Q: What is the starting design, and how does it sit?

A: It is a nanobody against an anti-anti-sigma factor from Azoarcus, possibly one domain of that protein. Nothing here has been made or tested; structures and binding effects alike are predictions.

Q: The target sequence is: MSHPADTDQPDAEDRLRVALTGDVDIYAAETLKAQLLDQLLRTRVLELDLAEVSLIDTAGMQILVLLKRTAEREGRELRLSQHSATAAEAIQFLGLGPFFGDPLPIQPQWT

The starting nanobody, numbered sequentially along its chain, is: QVQLVESGGGSVQAGGSLRLSCAASGYTYTSGLYGWFRQAPGKEREGVAALYGVDGKTYYADSVKGRFTVSLDNAKNTVYLQMNSLKPEDTALYYCAATSRIFTDPNINPPMDYWGQGTQVTVSA

Backbone model:
Amino acid sequence: MSHPADTDQPDAEDRLRVALTGDVDIYAAETLKAQLLDQLLRTRVLELDLAEVSLIDTAGMQILVLLKRTAEREGRELRLSQHSATAAEAIQFLGLGPFFGDPLPIQPQWT
Amino acid sequence: QVQLVESGGGSVQAGGSLRLSCAASGYTYTSGLYGWFRQAPGKEREGVAALYGVDGKTYYADSVKGRFTVSLDNAKNTVYLQMNSLKPEDTALYYCAATSRIFTDPNINPPMDYWGQGTQVTVSA
Repeated sequence: MSHPADTDQPDAEDRLRVALTGDVDIYAAETLKAQLLDQLLRTRVLELDLAEVSLIDTAGMQILVLLKRTAEREGRELRLSQHSATAAEAIQFLGLGPFFGDPLPIQPQWT
Repeated sequence: QVQLVESGGGSVQAGGSLRLSCAASGYTYTSGLYGWFRQAPGKEREGVAALYGVDGKTYYADSVKGRFTVSLDNAKNTVYLQMNSLKPEDTALYYCAATSRIFTDPNINPPMDYWGQGTQVTVSA
């Protein structure tokens, strides 16, 4: 049968994998928010590859939280993967592992 | 699958202007960084200008700042490079490129996922 939802908006991917490189911080926050929300809303599953993330500050973490909450509200899925040591440590430090729900690399204190 | 096709290259005398176009096609919009690169004979390819499509933030190499302007028509998935006050040293093969990767500082020549075939720009003295 026809797929009318496929013709009303830009075609959504089933999964989109995006690498994020550099400092995820207050200085990049406006650009990161705009880019990541746009990509989240174009796919059913957005996977963020965090291997090359060098720093996440509080503003950067708030953007990732916003993405997760937006995904849930819009019936989409956010997955974080390939965490750099710095990214994994930031998520663990703030106790956000269970909130995001993605496996973290083995870390001291990871629980 | 994303395809990039450049056009608008040609020959011009120093001080002249050219406008390059890069039409993107595919079934998925690429939300990320679009860029123009150039390669002169015997030199490495270098970044010239870049643009994030969602918020319109732009970046330029020092050698072209104030002379070149990058822009995007989202409805046509087409990136433009307006080149004014052209100099002989701007002679190169110009490439359009795109990536869905997100760089928090794309001022370095970022690795790009998709490349066009290039369009020649020749500036005579």

Which parts meet?

A: The binder's CDR3 pairs backbone to backbone with target Ala19 and Thr21, tucking Ile102 against target Val18, Leu20 and Leu36. CDR1 and CDR2 lie on the target helix spanning Thr31 to Arg42.

Q: What happens with serine in place of Gly32 and asparagine in place of Arg101?

A: Predicted binding is greatly improved, and this mutant becomes the running best. Binder Ser32 rests against target Gln35, which glycine only grazed. Asn101 keeps arginine's packing on target Ala19 and adds a hydrogen bond to its backbone. This comparison cannot divide the credit.

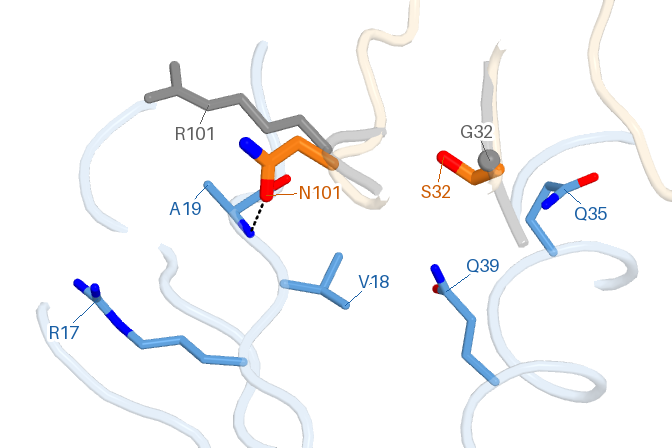
Ser32 and Asn101 near target Ala19 and Gln35, with old side chains gray, new ones orange and target residues blue. Here and below, any dashes link polar atoms that lie close in one sampled model; the text follows the consensus of the predictions, so the two can differ.

Q: Histidine in place of Gly26, and phenylalanine in place of Tyr27?

A: Predicted binding is essentially unchanged, so the running best stays. Binder position 26 makes no lasting contact either way, and position 27 gives up an apparently dispensable one with target Asp8.

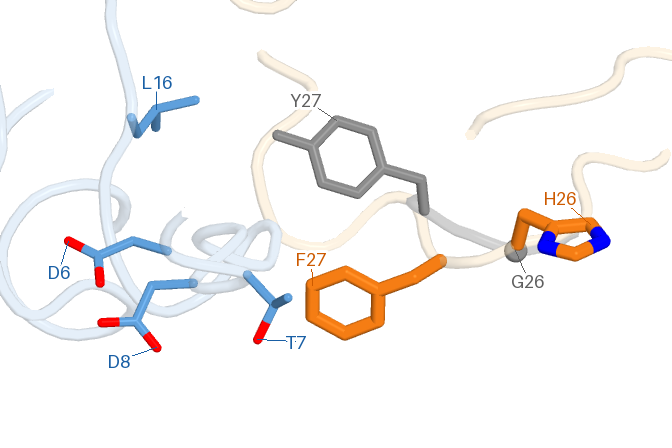
His26 and Phe27 with target Asp6, Thr7, Asp8 and Leu16.

Q: Aspartate in place of Tyr52, with serine in place of Gly53?

A: This mutant is predicted to bind far worse and is dropped. The binder's Tyr52 lay against target Thr31 and Gln35, and Gly53 skimmed Gln35. Losing the ring may matter, but the mutant has no reliable placement to inspect.

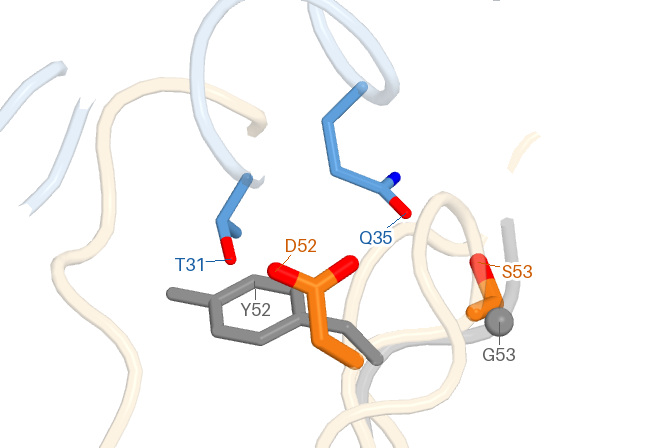
Asp52 and Ser53, laid onto the earlier pose, beside target Thr31 and Gln35.

Q: Alanine in place of Gly26, and valine in place of Thr104?

A: The pair comes out far behind in the prediction and is discarded. Binder Ala26 merely brushes target His3. Val104 keeps the backbone pairing but lacks the hydroxyl that bonded to the backbone of target Thr21 and Asp23. That loss is the likelier cause, though it is not isolated.

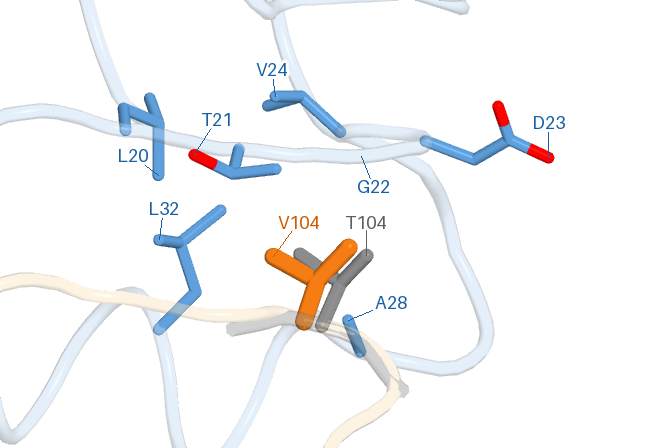
Val104 beside target Thr21, Gly22, Asp23 and Ala28.

Q: Isoleucine in place of Tyr27, proline in place of Tyr29 and glycine in place of Asp105?

A: Predicted binding is improved, giving a new running best. None of the new residues steadily touches the target, and the tyrosines' contacts with target Thr7, Asp8 and Arg42 disappear. The pose shifts: binder Thr28 now meets target Arg42, and binder Thr30 hydrogen-bonds to target Asp38 and Arg42. The benefit may come indirectly, through loop shape.

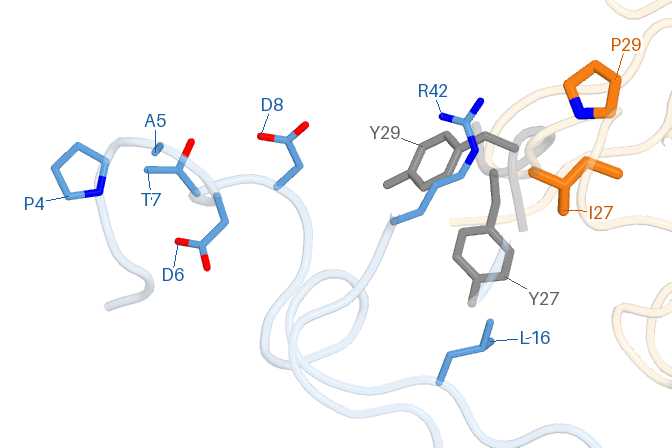
Ile27 and Pro29 with target Thr7, Asp8 and Arg42.

Q: Lysine in place of Asp55?

A: The substitution is predicted to be harmful and is not kept. Binder Asp55 hydrogen-bonded to target Thr31, whereas lysine reaches target Ala34 and forms a salt bridge with Glu30. An exposed charge pair seemingly cannot repay the lost bond.

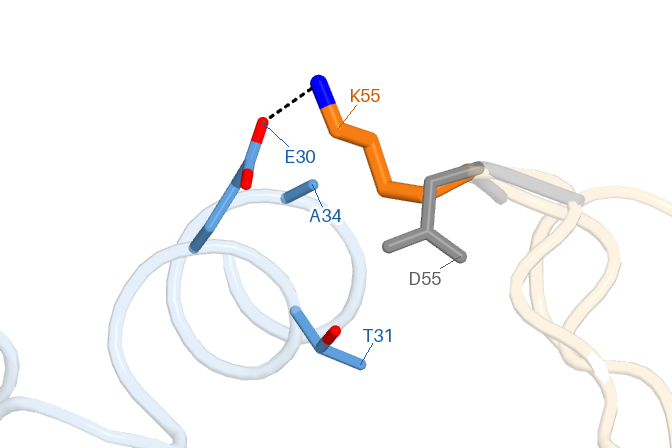
Lys55 near target Glu30, Thr31 and Ala34.

Q: Arginine in place of Asn101?

A: Predicted binding is sharply reduced, so asparagine stays. The binder no longer settles into a dependable pose. This lone reversal suggests that asparagine contributed to the earlier gain, probably because its short amide suits the backbone of target Ala19.

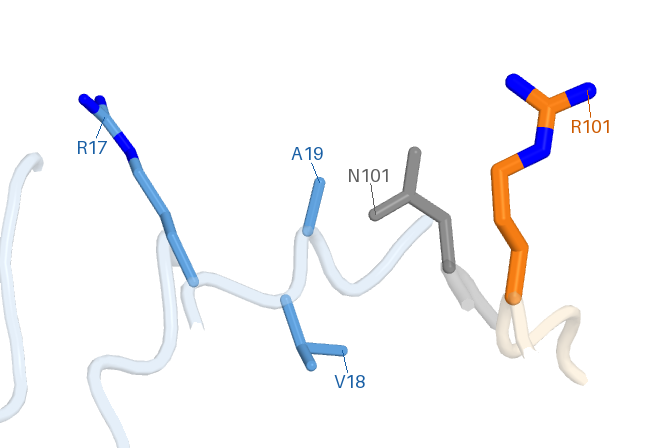
Arg101 with target Arg17, Val18 and Ala19.

Q: Valine in place of Ser100?

A: This mutant comes out ahead in the prediction and takes over as the running best. Binder position 100 keeps its backbone hydrogen bonds to target Gln35 and Gln39, and valine adds packing on target Leu16. A compact hydrophobic group plausibly covers that leucine better than serine can.

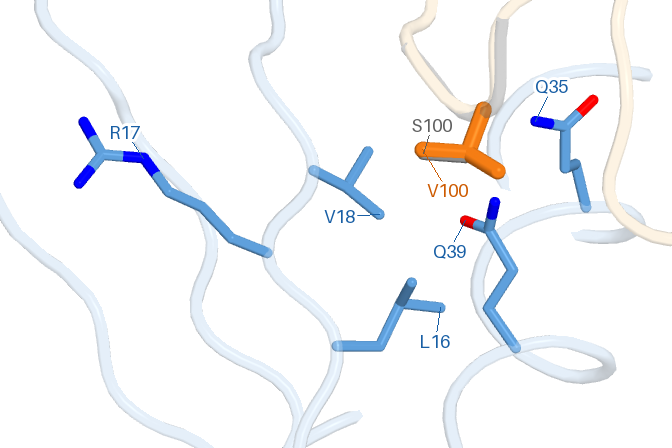
Val100 among target Leu16, Val18, Gln35 and Gln39.

Q: Phenylalanine in place of Ser31, histidine in place of Ser32 and methionine in place of Lys57?

A: Together they are predicted to be very harmful, and none is kept. Binder Ser31 bonded to target Gln35 and Gln39 through its backbone and to Asp38 through its hydroxyl; phenylalanine only grazes Gln35. His32 leans on that glutamine, Met57 has no stable contact, and Tyr52 loses its packing. Bulk may be prying the binder off the helix.

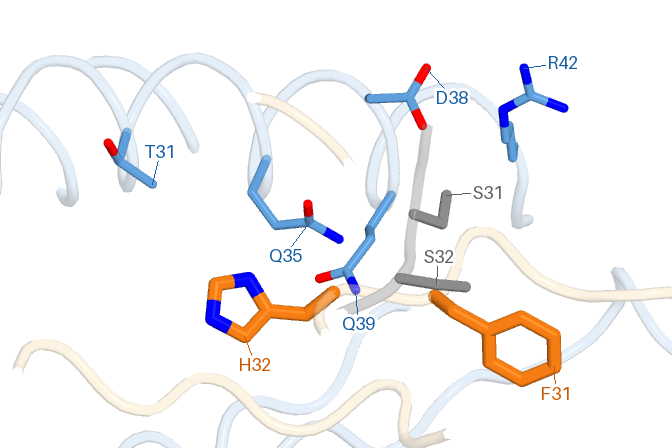
Phe31 and His32 facing target Gln35, Asp38 and Gln39.

Q: Histidine in place of Tyr52, methionine in place of Val100 and asparagine in place of Thr104?

A: The mutant is predicted to bind much worse, leaving the running best as it is. Binder Met100 keeps valine's contacts. His52 holds target Thr31 but loses Gln35, and Asn104 loses the side-chain bond to target Thr21. Either loss could contribute.

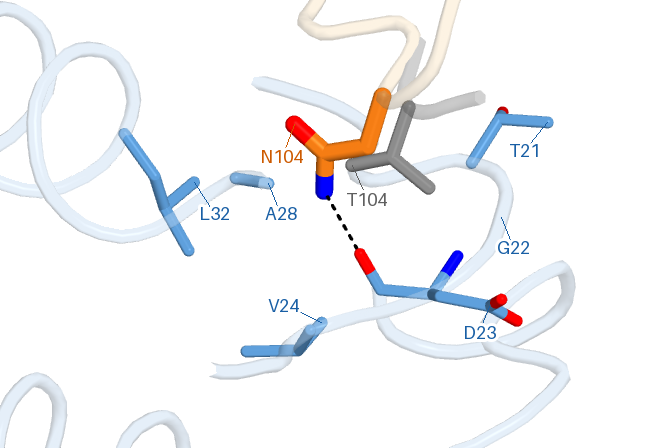
Asn104 beside target Thr21, Asp23 and Ala28.

Q: Tyrosine in place of Thr30?

A: It is predicted to be harmless but no improvement, so threonine remains. The binder trades hydrogen bonds to target Asp38 and Arg42 for ring packing on Asp38, suggesting that those bonds are replaceable.

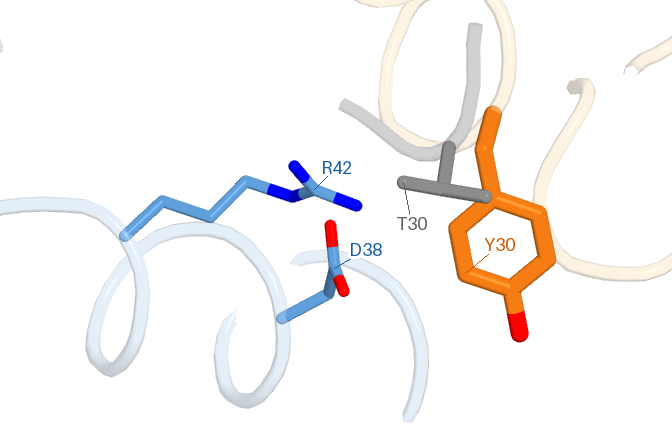
Tyr30 next to target Asp38 and Arg42.

Q: Asparagine in place of Ser31, and aspartate in place of Asn101?

A: Predicted binding is greatly reduced, and both are dropped. No trustworthy pose emerges. Both original binder residues could donate side-chain hydrogen bonds, to target Asp38 and Ala19 respectively. Aspartate cannot, and asparagine may crowd position 31, but the effects are inseparable here.

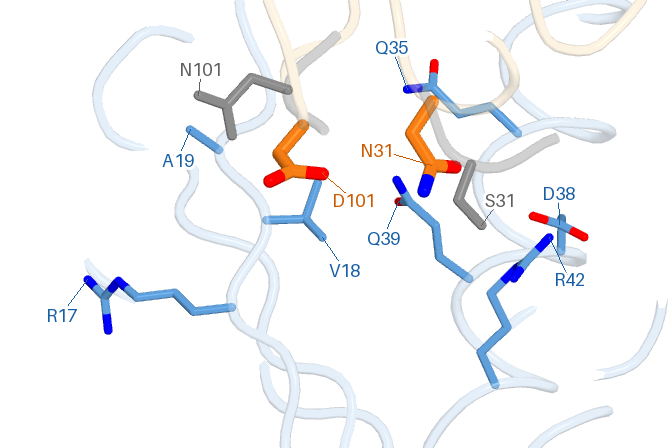
Asn31 and Asp101 with target Ala19, Gln35, Asp38 and Gln39.

Q: Leucine in place of Ser31, histidine in place of Val54 and leucine in place of Lys57?

A: This mutant falls far behind in the prediction and is set aside. Binder His54 keeps valine's packing and gains a hydrogen bond to target Gln35, while Leu57 makes no lasting contact. Leu31 forfeits serine's bonds, the pose moves, and Tyr52 loses contact, again hinting that position 31 has little room.

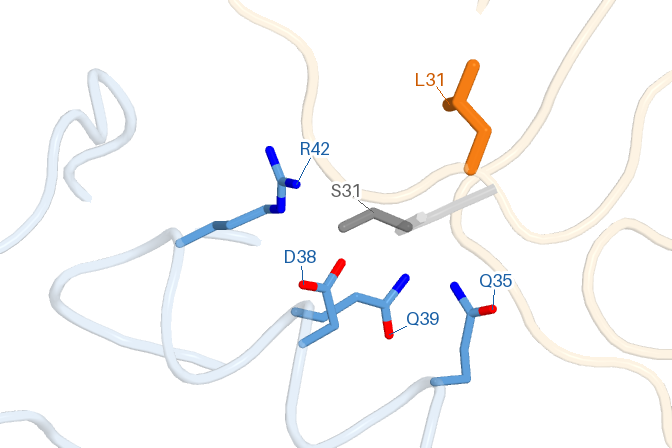
Leu31 facing target Gln35, Asp38 and Gln39.

Q: Tryptophan in place of Tyr52?

A: It is predicted to be very harmful, so tyrosine stays. The larger ring touches target Thr31 but not Gln35, and binder Val100 loses its backbone bond to that glutamine. Since histidine also misses Gln35, tyrosine's particular shape seems to matter more than aromaticity.

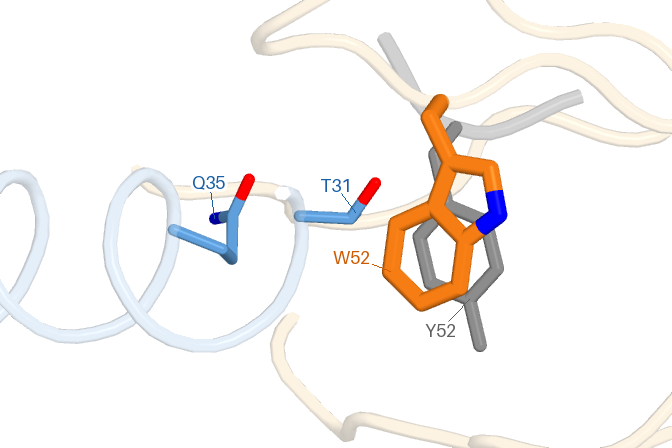
Trp52 beside target Thr31 and Gln35.

Q: Glutamate in place of Ser31, with serine in place of Gly53?

A: The prediction puts this mutant far behind, and it is not carried forward. Both new binder residues only skim target Gln35. Serine's bonds at position 31 vanish, as does Val100's bond to Gln35. Glutamate may be too long, and repelled by target Asp38.

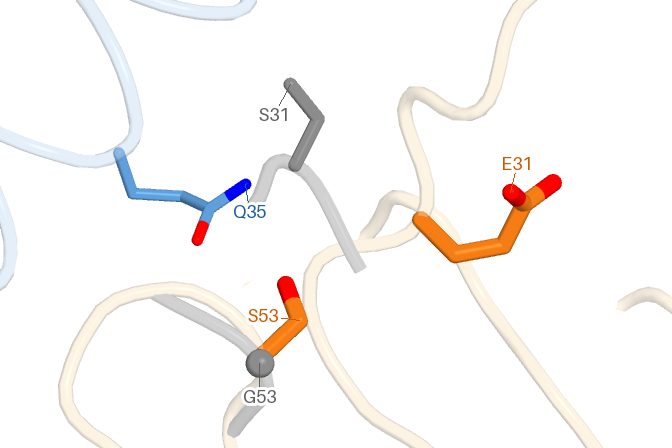
Glu31 and Ser53 near target Gln35, with the old binder laid onto the new pose.

Q: Alanine in place of Ser32, phenylalanine in place of Ile102 and valine in place of Phe103?

A: Predicted binding is reduced, and the running best stands. Binder Ala32 loses a faint contact with target Gln35, and Val103 still rests on target Thr21. Phe102 keeps the backbone pairing but meets target Thr31 instead of Val18, Leu20 and Leu36. Its ring probably fits that hydrophobic patch poorly.

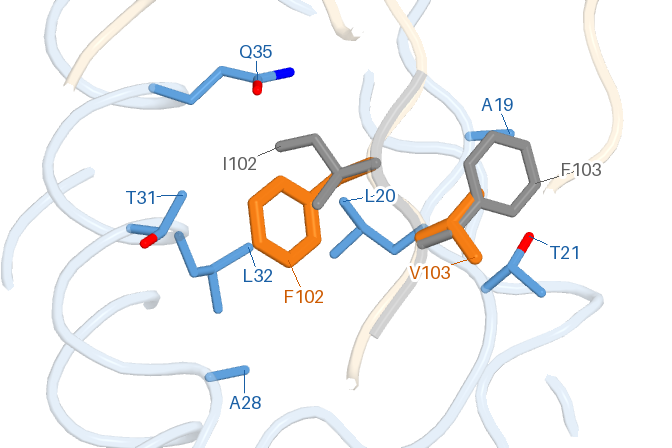
Phe102 and Val103 among target Leu20, Thr21, Leu32 and Gln35.

Q: Which design is best overall?

A: The mutant that adds Val100 to Ile27, Pro29, Ser32, Asn101 and Gly105. It is predicted to bind far better than the start, with a confidently modelled interface.

Its sequence is: QVQLVESGGGSVQAGGSLRLSCAASGITPTSSLYGWFRQAPGKEREGVAALYGVDGKTYYADSVKGRFTVSLDNAKNTVYLQMNSLKPEDTALYYCAATVNIFTGPNINPPMDYWGQGTQVTVSA

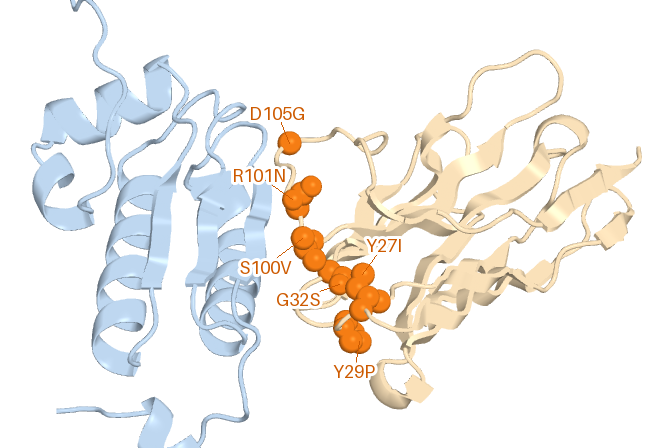
The final complex, target pale blue and binder pale orange, with side chains that differ from the start as orange spheres.

Q: What does this target want from a binder?

A: The predictions favor a CDR3 paired with the backbone of target Ala19 and Thr21. It should carry a compact hydrophobic residue at 100, a short neutral amide at 101, a branched aliphatic residue at 102 and threonine's hydroxyl at 104. Against the target helix, they favor a small serine at binder position 31, tyrosine at 52 and aspartate at 55.

They disfavor arginine at 101, tryptophan at 52 and lysine at 55. Larger residues at 31 also fare badly, though always alongside other substitutions. Binder positions 26, 27 and 30 appear more forgiving.